Client: What surface does this nanobody cover on its target, DNA polymerase III subunit chi from Verticiella?

The target sequence, possibly a single domain, is: MADVHFSFNAPDRLLTACHLAAAHYREGGRLAVYCSDKRRLHAYNRLLWEYERGAFVPHLPAADPLAERTPIVLYDSPPPAEARIVLNLDDACVPEAQAYERILEVVGGGDAERERARRRWRDYQQAGHTIHRQDIANAE

The starting nanobody is: EVKLVESGGGLVQPGGSLRLSCAASGSLSRLEDVGWYRQTPGKQRDLVADITSRGTTDYGDSVKGRFTISRDNTKNTVYLQMNSLKPEDTAVYYCYGLTRNLEEYWGQGTQVTVSS

Folding the sequences together gives this model.
């Protein structure tokens, strides 16, 4: 069983995911970011470099030889179980979610993104995961 | 705050029909998705049916063609019409709802037993 944390009221899913990765890094943690859509993952990779001046969050794609020494690692296939904490940017649930301790989900602001998030909620619920929800007061 | 209360469960012969109702206290319109899960002892809950605020429905594979979900926001009620009931439909049926912000609401469950 994984603990699945849904962050809602996010005006922009990818930007919110950048803030989450940065917070996790500042706490000294490691984070796997998963998205099977290579274009979205590429956009996230670029955004994480640029989203906030002076916020240098070390991150690399999993294929990079230095990834194992990097706190934030980007995966276009399911992360290894040793990752323990996965930030999901895919449209579907993280595959084999029971292998991880924690799944971080972000609900984007559009109707389509909210509908997809409700479907992910139903799938996690049917698989027996524990679901938590968090109202993220966007730092607007 | 929304409170969900199921009714309409009971004992029915195979091939029979039942209609479940789920009454919402407060406004059903606050729930984007509403629907039904069912559970047999020792198993995880299975999705039976749900319906969105726009009327889009989804059904579990084992009930497609036999069950019909509907919602009536003016009566604050969700209905599940169950036809052609089989012994494997025997379970506790739970009404549920989700808000746009994934606030989840669950009923207490109603027993449906299909037995000759």
């Amino acid at each position: 069983m994984a603990d699945v944390h849904f962050s809602f009221n996010a005006p922009d899913r990818l930007l919110t995911a950048c803030h989450l990765a940065a917070a996790h890094y500042r706490e000294g943690g490691r984070l796997a970011v998963y998205c099977s859509d290579k274009r979205r993952l590429h956009a996230y990779n670029r955004l994480l470099w640029e989203y906030e001046r002076g916020a240098f969050v070390p991150h690399l794609p999993a294929a990079d030889p230095l990834a194992e020494r990097t706190p934030i690692v980007l995966y276009d296939s399911p992360p290894p179980a040793e990752a323990r904490i996965v930030l999901n940017l895919d449209d579907a649930c993280v595959p084999e979610a029971q292998a991880y301790e924690r799944i971080l989900e972000v609900v984007g602001g559009g109707d389509a993104e909210r509908e997809r998030a409700r479907r992910r909620w139903r799938d996690y619920q049917q698989a027996g995961h524990t679901i938590h929800r968090q109202d993220i007061a966007n730092a607007e | 705050e929304v409170k969900l209360v199921e009714s309409g469960g009971g004992l029915v012969q195979p091939g029979g029909s039942l209609r479940l109702s789920c009454a919402a206290s407060g406004s059903l319109s606050r729930l984007e998705d509403v629907g039904w899960y069912r559970q047999t002892p020792g198993k995880q809950r299975d999705l039976v049916a749900d319906i969105t605020s726009r009327g889009t429905t989804d059904y579990g594979d084992s009930v497609k063609g036999r069950f019909t979900i509907s919602r009536d926001n003016t009566k604050n009620t969700v209905y599940l019409q169950m036809n052609s009931l089989k012994p494997e439909d025997t379970a506790v049926y739970y009404c549920y709802g989700l808000t746009r912000n994934l606030e989840e609401y669950w009923g207490q469950g109603t027993q449906v037993t299909v037995s000759s």

Consultant: It covers a helix bearing target Arg114, Arg118, Trp121 and Arg122, plus neighboring strands carrying Phe8 and Arg133. All structures and binding effects here are computed, not measured. Numbering is sequential along each chain, without an antibody scheme.

Client: The first step makes binder mutations E32D and L102F. Glu32 in CDR1 touches target Arg118; Leu102 in CDR3 touches target Phe6, Arg118 and Trp121.

Consultant: The modelled interaction gets stronger, making this the running best. Asp32 forms a salt bridge with Arg118, while Phe102 nestles among target Phe8, Val107, Ala117, Arg118, Trp121 and Arg133. The ring probably fills this largely nonpolar hollow better, though either mutation could contribute.

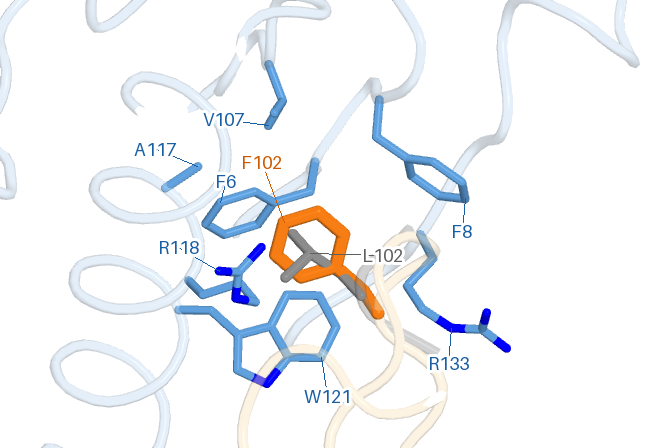
L102F near target Phe8, Val107 and Trp121, with the old side chain gray, the new one orange and target residues blue. These views use one predicted model apiece and draw its polar contacts as dashes; only those that persist from model to model count as bonds in the text.

Client: What about R100Y with F102L? Arg100 in CDR3 hydrogen-bonds through its backbone to target Arg114, and Phe102 occupies the hollow.

Consultant: The pair is computed to be strongly unfavorable, with no reliable placement for the binder. Leucine worked in the starting design, so losing Arg100 may add to the cost of losing the ring.

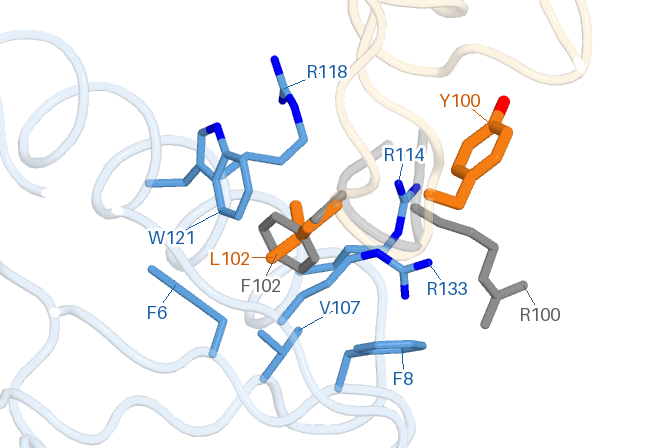
F102L and R100Y with target Phe8, Arg114 and Trp121.

Client: And T99S, N101Y and E104Q, all in CDR3? Thr99 has no steady contact, Asn101 meets target Phe8, Asn9 and Arg133, and Glu104 hydrogen-bonds to target Trp121 and Gln125.

Consultant: This variant is less likely to bind, by the model, and its position is uncertain. Tyrosine may suit Asn101's polar niche poorly, but the effects are inseparable.

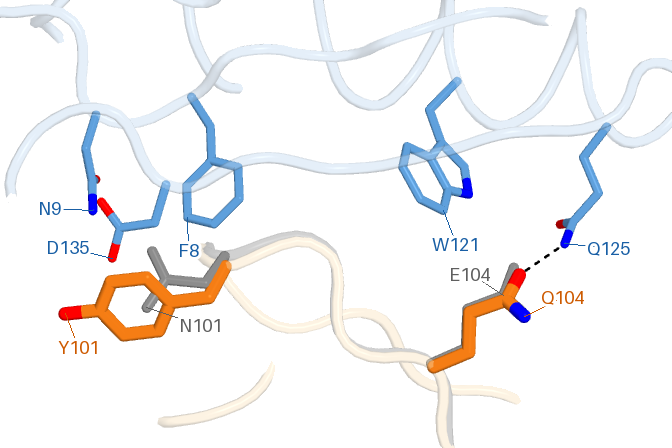
N101Y and E104Q with target Phe8, Asn9, Trp121 and Gln125.

Client: Next come D32F and T52K. Asp32 pairs with target Arg118, while Thr52 in CDR2 grazes target Glu115.

Consultant: The modelled interaction is essentially unchanged, so the running best stays. Phe32 trades the salt bridge for contact with target Asp111, Arg114 and Glu115. Lys52 touches Glu115 but approaches the like-charged target Arg122. Gains and losses plausibly cancel.

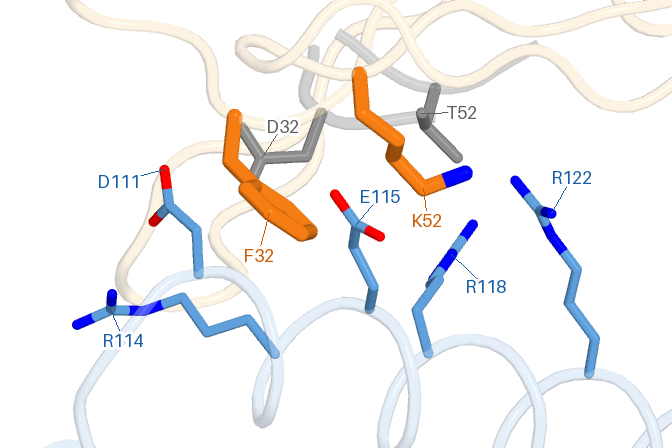
D32F and T52K with target Asp111, Glu115, Arg118 and Arg122.

Client: Suppose D32H accompanies R100K? Asp32 still pairs with target Arg118, and Arg100 lies beside target Arg114.

Consultant: That is computed to be unfavorable, and no dependable arrangement emerges. Since replacing Asp32 was tolerated in the previous step, Arg100 may be the greater loss, even with its charge preserved.

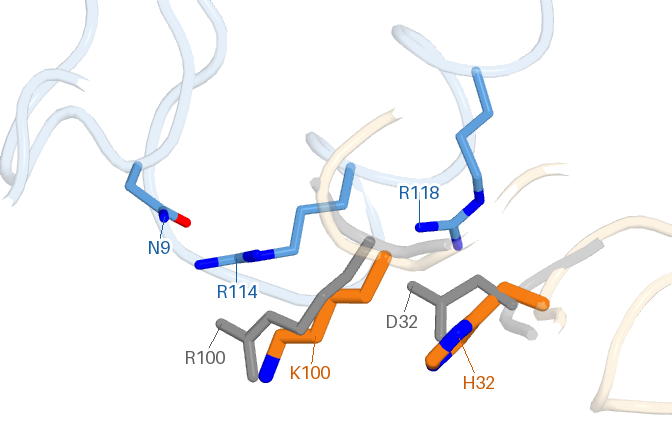
R100K and D32H with target Asn9, Arg114 and Arg118.

Client: How about D58E and N101D? Asp58 in CDR2 forms a salt bridge with target Arg119; Asn101 touches target Phe8 and hydrogen-bonds to Asn9 and Arg133.

Consultant: By the model, this design is more likely to bind, and it becomes the running best. Glu58 reaches both Arg119 and target Arg122, presumably through its extra length. Asp101 keeps Phe8 and the backbone bond to Arg133, but sits near the like-charged target Asp135, so its own benefit is unclear.

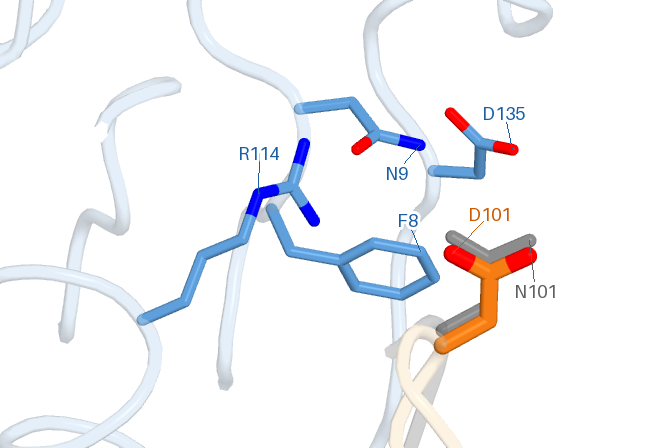
N101D with target Phe8, Asn9, Arg114 and Asp135.

Client: Now take R100Y, F102D and E104N. Arg100 here pairs with target Asp111, Phe102 fills the hollow, and Glu104 bonds to target Trp121 and Gln125.

Consultant: The modelled interaction gets much weaker, with no trustworthy pose. Burying a carboxylate in a nonpolar hollow is generally costly, and tyrosine cannot replace a salt bridge; both may matter.

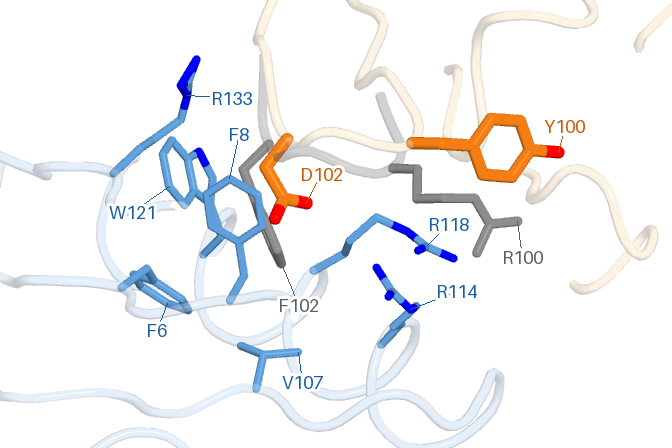
F102D and R100Y, laid onto the earlier design's pose, with target Phe8, Arg114 and Trp121.

Client: What of L98F, E103Q and E104Q in CDR3? Leu98 rests against target Arg118 and Trp121, Glu103 brushes target Arg133, and Glu104 bonds to Trp121 and Gln125.

Consultant: These are computed to be favorable and join the running best. Phe98 adds target Arg122 to leucine's contacts, Gln103 remains peripheral, and Gln104 keeps only the Gln125 bond. A flat ring suits tryptophan and arginine neighbors, although removing negative charge could also help.

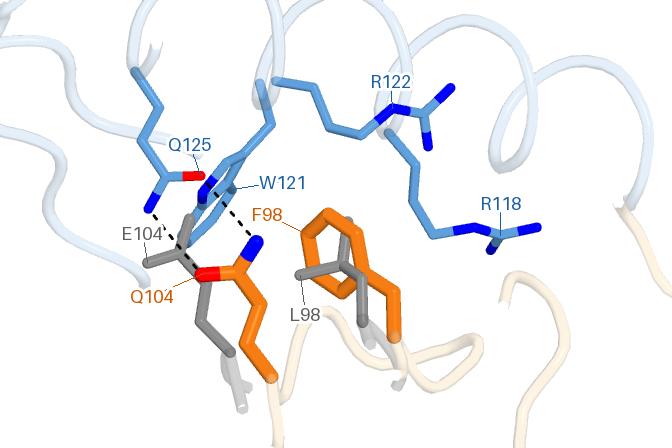
L98F and E104Q with target Arg118, Trp121, Arg122 and Gln125.

Client: Then D33L, T99D and D101Y? Asp33 in CDR1 pairs with target Arg118 and Arg122, Thr99 skims Arg118, and Asp101 meets target Phe8, Arg114 and Arg133.

Consultant: The result is far less likely to bind, by the model, and cannot be placed with confidence. Stripping away acids that pair with target arginines is a plausible cause.

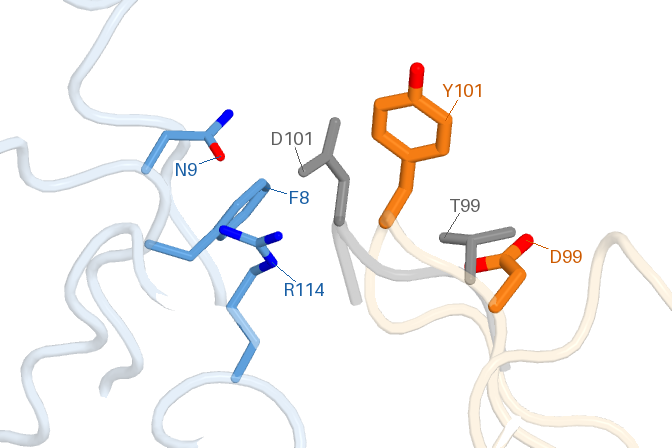
D101Y and T99D with target Phe8, Asn9 and Arg114.

Client: Consider R54S, F98L and F102L. Arg54 in CDR2 pairs with target Glu115, and both phenylalanines lie against target Arg118 and Trp121.

Consultant: The modelled interaction gets much weaker. Ser54 offers Glu115 only a hydrogen bond, Leu98 loses target Arg122, and Leu102 gives up target Phe8, Val107, Ala117 and Arg118 while regaining Phe6. Thinner packing and the lost salt bridge probably share the blame.

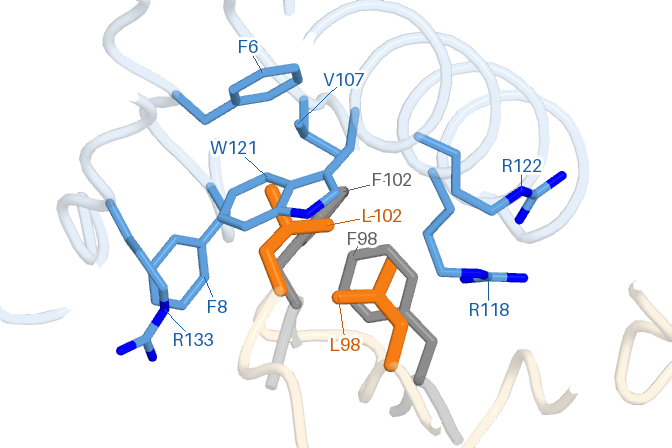
F102L and F98L with target Phe8, Val107, Trp121 and Arg122.

Client: What happens with D33E, D50S and T52H? Asp33 pairs with target Arg118 and Arg122, Asp50 in CDR2 also pairs with Arg122, and Thr52 touches target Glu115.

Consultant: The combination is computed to be favorable, giving a new running best. Glu33 retains its salt bridges, His52 adds a hydrogen bond to Arg118, and framework Tyr37 now meets Arg122. Ser50 hardly reaches Arg122, but with binder Glu33 and Glu58 serving that arginine, another acid may be redundant.

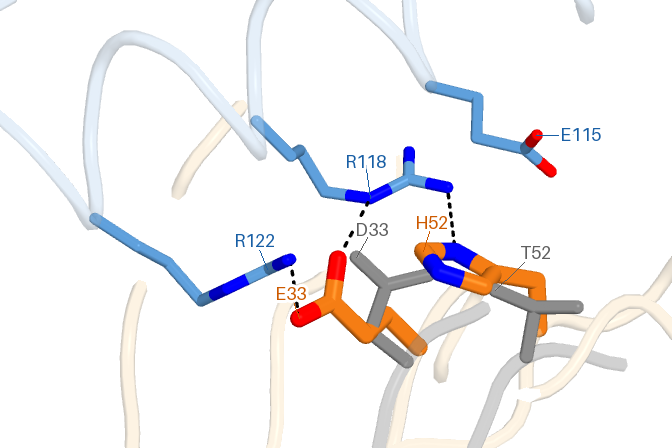
D33E and T52H with target Glu115, Arg118 and Arg122.

Client: Next are T56S and D101S. Thr56 in CDR2 grazes target Glu115 and Arg119; Asp101 touches target Phe8 and bonds to Asn9 and Arg133.

Consultant: By the model, binding becomes far less likely. Ser56 stays marginal, and Ser101 keeps Phe8 and Arg133 but loses Asn9. Serine may be too short for that bond, though the contacts hardly explain so large a drop.

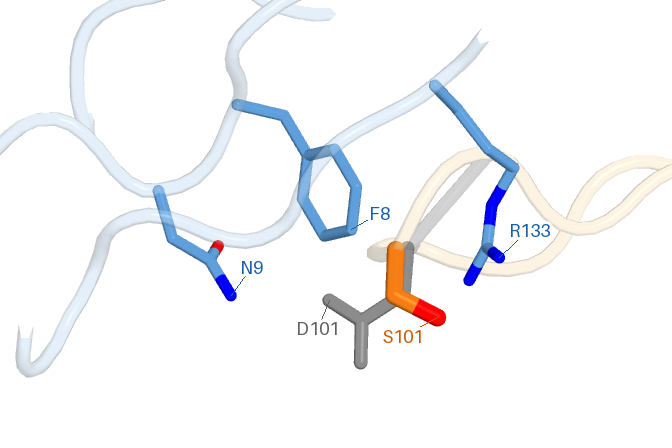
D101S with target Phe8, Asn9 and Arg133.

Client: And T56N, F98Q and D101L? Thr56 is peripheral, Phe98 contacts target Arg118, Trp121 and Arg122, and Asp101 bonds to target Asn9.

Consultant: This is computed to be highly unfavorable, leaving the pose unresolved. Glutamine lacks the ring's broad face and leucine's side chain cannot hydrogen-bond, so either could be responsible.

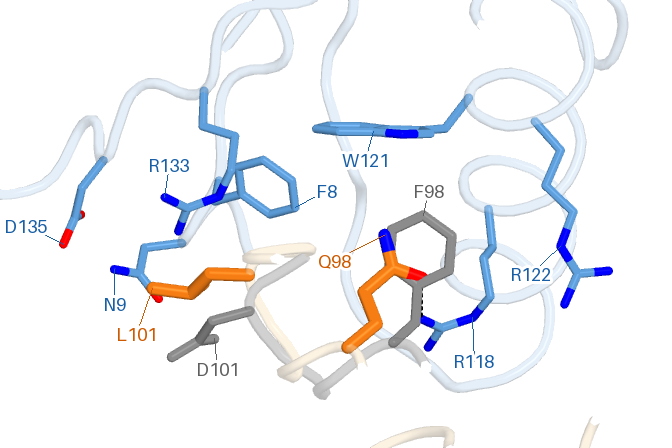
D101L and F98Q with target Phe8, Asn9, Trp121 and Arg122.

Client: What about H52T with D101N? His52 touches target Glu115 and bonds to Arg118; Asp101 sits by target Phe8, Asn9, Arg133 and Asp135.

Consultant: The modelled interaction holds about level, and the running best stands. Thr52 loses the Arg118 bond, while Asn101 preserves aspartate's contacts without repelling Asp135. Unless these effects offset each other, neither histidine at 52 nor charge at 101 seems essential.

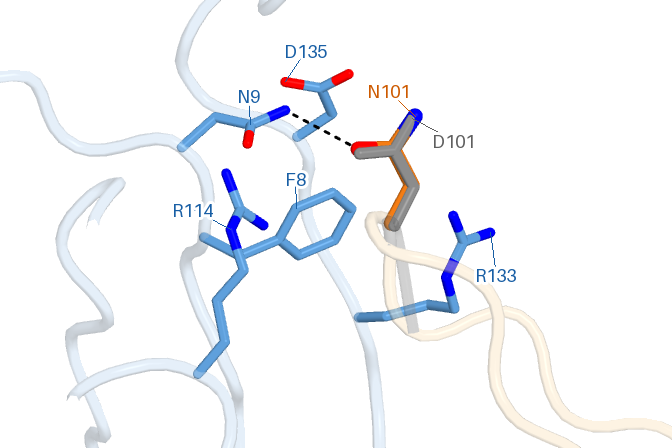
D101N with target Phe8, Asn9, Arg133 and Asp135.

Client: Suppose we take E33I and F98W? Glu33 pairs with target Arg118 and Arg122, and Phe98 lies against both and Trp121.

Consultant: That design is much less likely to bind, by the model, with no convincing placement. Isoleucine cannot balance the arginines' charge, and tryptophan may be too bulky.

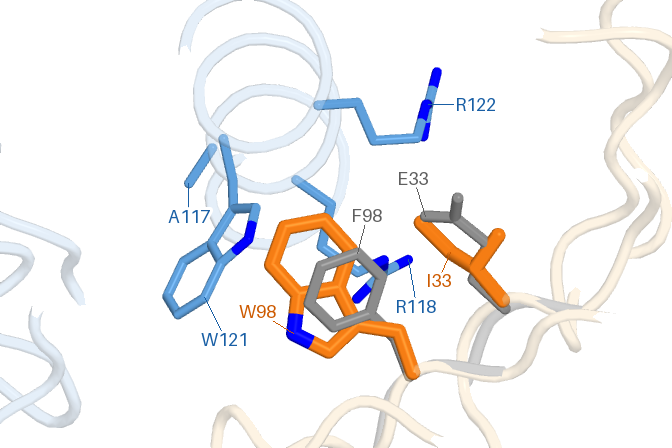
F98W and E33I, laid onto the earlier design's pose, with target Arg118, Trp121 and Arg122.

Client: How do R54N, F102S and Q103T fare? Arg54 touches target Asp111 and Ala112 and pairs with Glu115, Phe102 fills the hollow, and Gln103 brushes target Arg133.

Consultant: The modelled interaction gets far weaker, and the binder's position is doubtful. Serine would leave the hollow mostly empty, while asparagine forfeits the salt bridge.

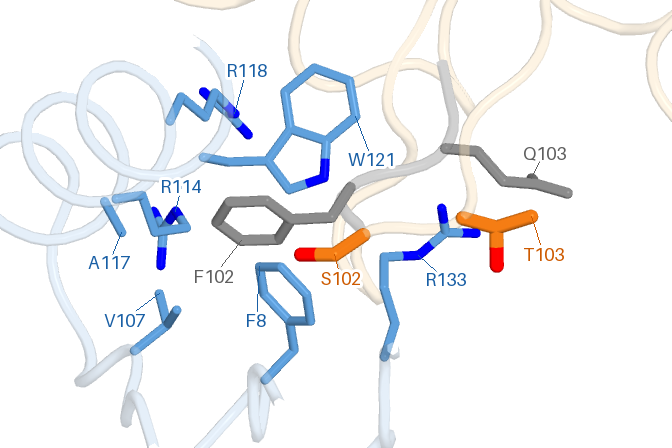
F102S and Q103T with target Phe8, Val107, Trp121 and Arg133.

Client: And R54N with Y96H? Arg54 pairs with target Glu115, and Tyr96 in CDR3 leans on target Arg122.

Consultant: These are computed to be strongly unfavorable. Neither new residue holds a steady contact, and binder His52 and Phe98 lose touch with Glu115 and Arg122 respectively. Shorter side chains apparently loosen the hold on the helix.

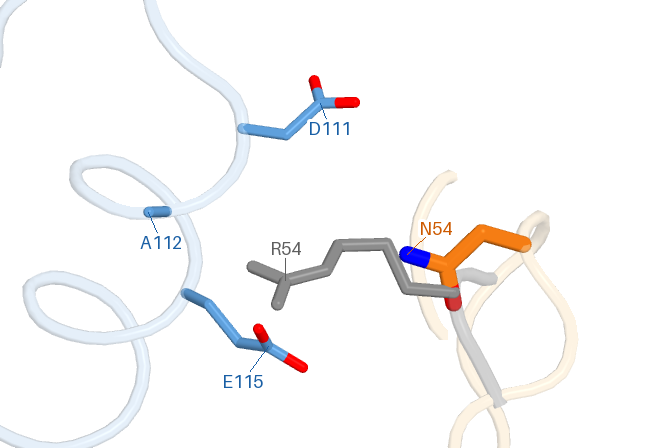
R54N with target Asp111, Ala112 and Glu115.

Client: What about H52Y, T56E and D101Y? His52 bonds to target Arg118, Thr56 skims target Glu115 and Arg119, and Asp101 bonds to target Asn9.

Consultant: Binding is far less likely, by the model. Tyr52 and Tyr101 lose those hydrogen bonds, Glu56 brings negative charge beside Glu115, and binder Glu58 loses target Arg122. Repulsion and lost polar contacts probably combine.

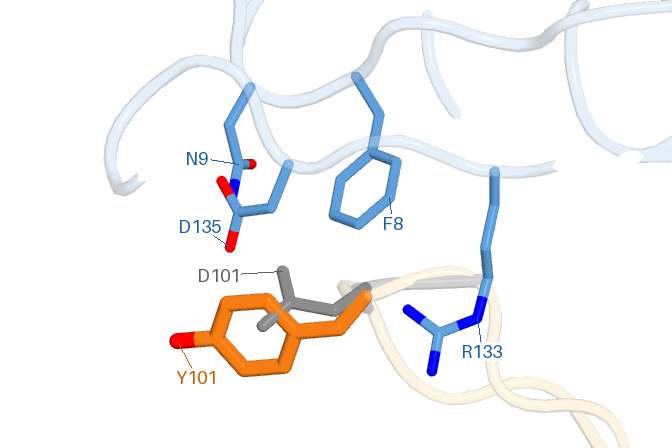
D101Y with target Phe8, Asn9, Arg133 and Asp135.

Client: Which design is best overall?

Consultant: The running best from step eleven, carrying E32D, D33E, D50S, T52H, D58E, L98F, N101D, L102F, E103Q and E104Q. Its modelled interaction is much stronger than the starting design's, with a confidently predicted interface.

Its sequence is: EVKLVESGGGLVQPGGSLRLSCAASGSLSRLDEVGWYRQTPGKQRDLVASIHSRGTTEYGDSVKGRFTISRDNTKNTVYLQMNSLKPEDTAVYYCYGFTRDFQQYWGQGTQVTVSS

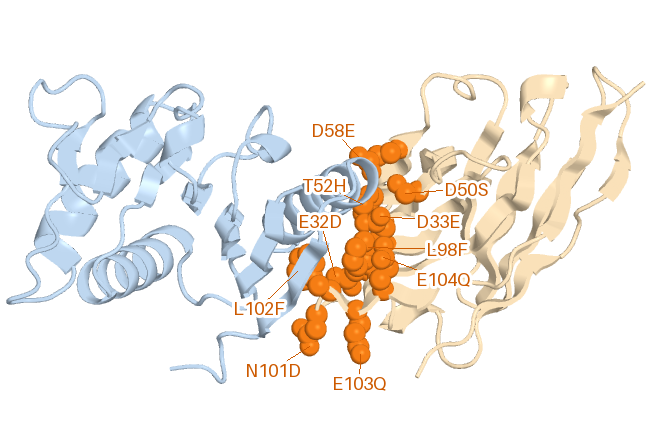
The whole final complex, with the target pale blue, the binder pale orange and side chains differing from the start as orange spheres.

Client: So what does this target want from a binder?

Consultant: The predictions favor a phenylalanine core ringed by complementary charges. Binder Phe102 fills the hollow by target Phe8, Val107 and Trp121, while Phe98 lies against Arg118, Trp121 and Arg122. Acids at binder positions 33 and 58 serve target Arg118, Arg119 and Arg122, and binder Arg54 and Arg100 answer target Glu115 and Asp111. Position 101 suits aspartate or asparagine, which reach target Asn9. Positions 32 and 52 appear more flexible.

The predictions disfavor small or charged residues at 102, glutamine or tryptophan at 98, nonpolar residues at 33, serine, leucine or tyrosine at 101, an acid at 56, and replacing Arg54, Tyr96 or Arg100. Because every step combines mutations, each single-position preference remains an inference.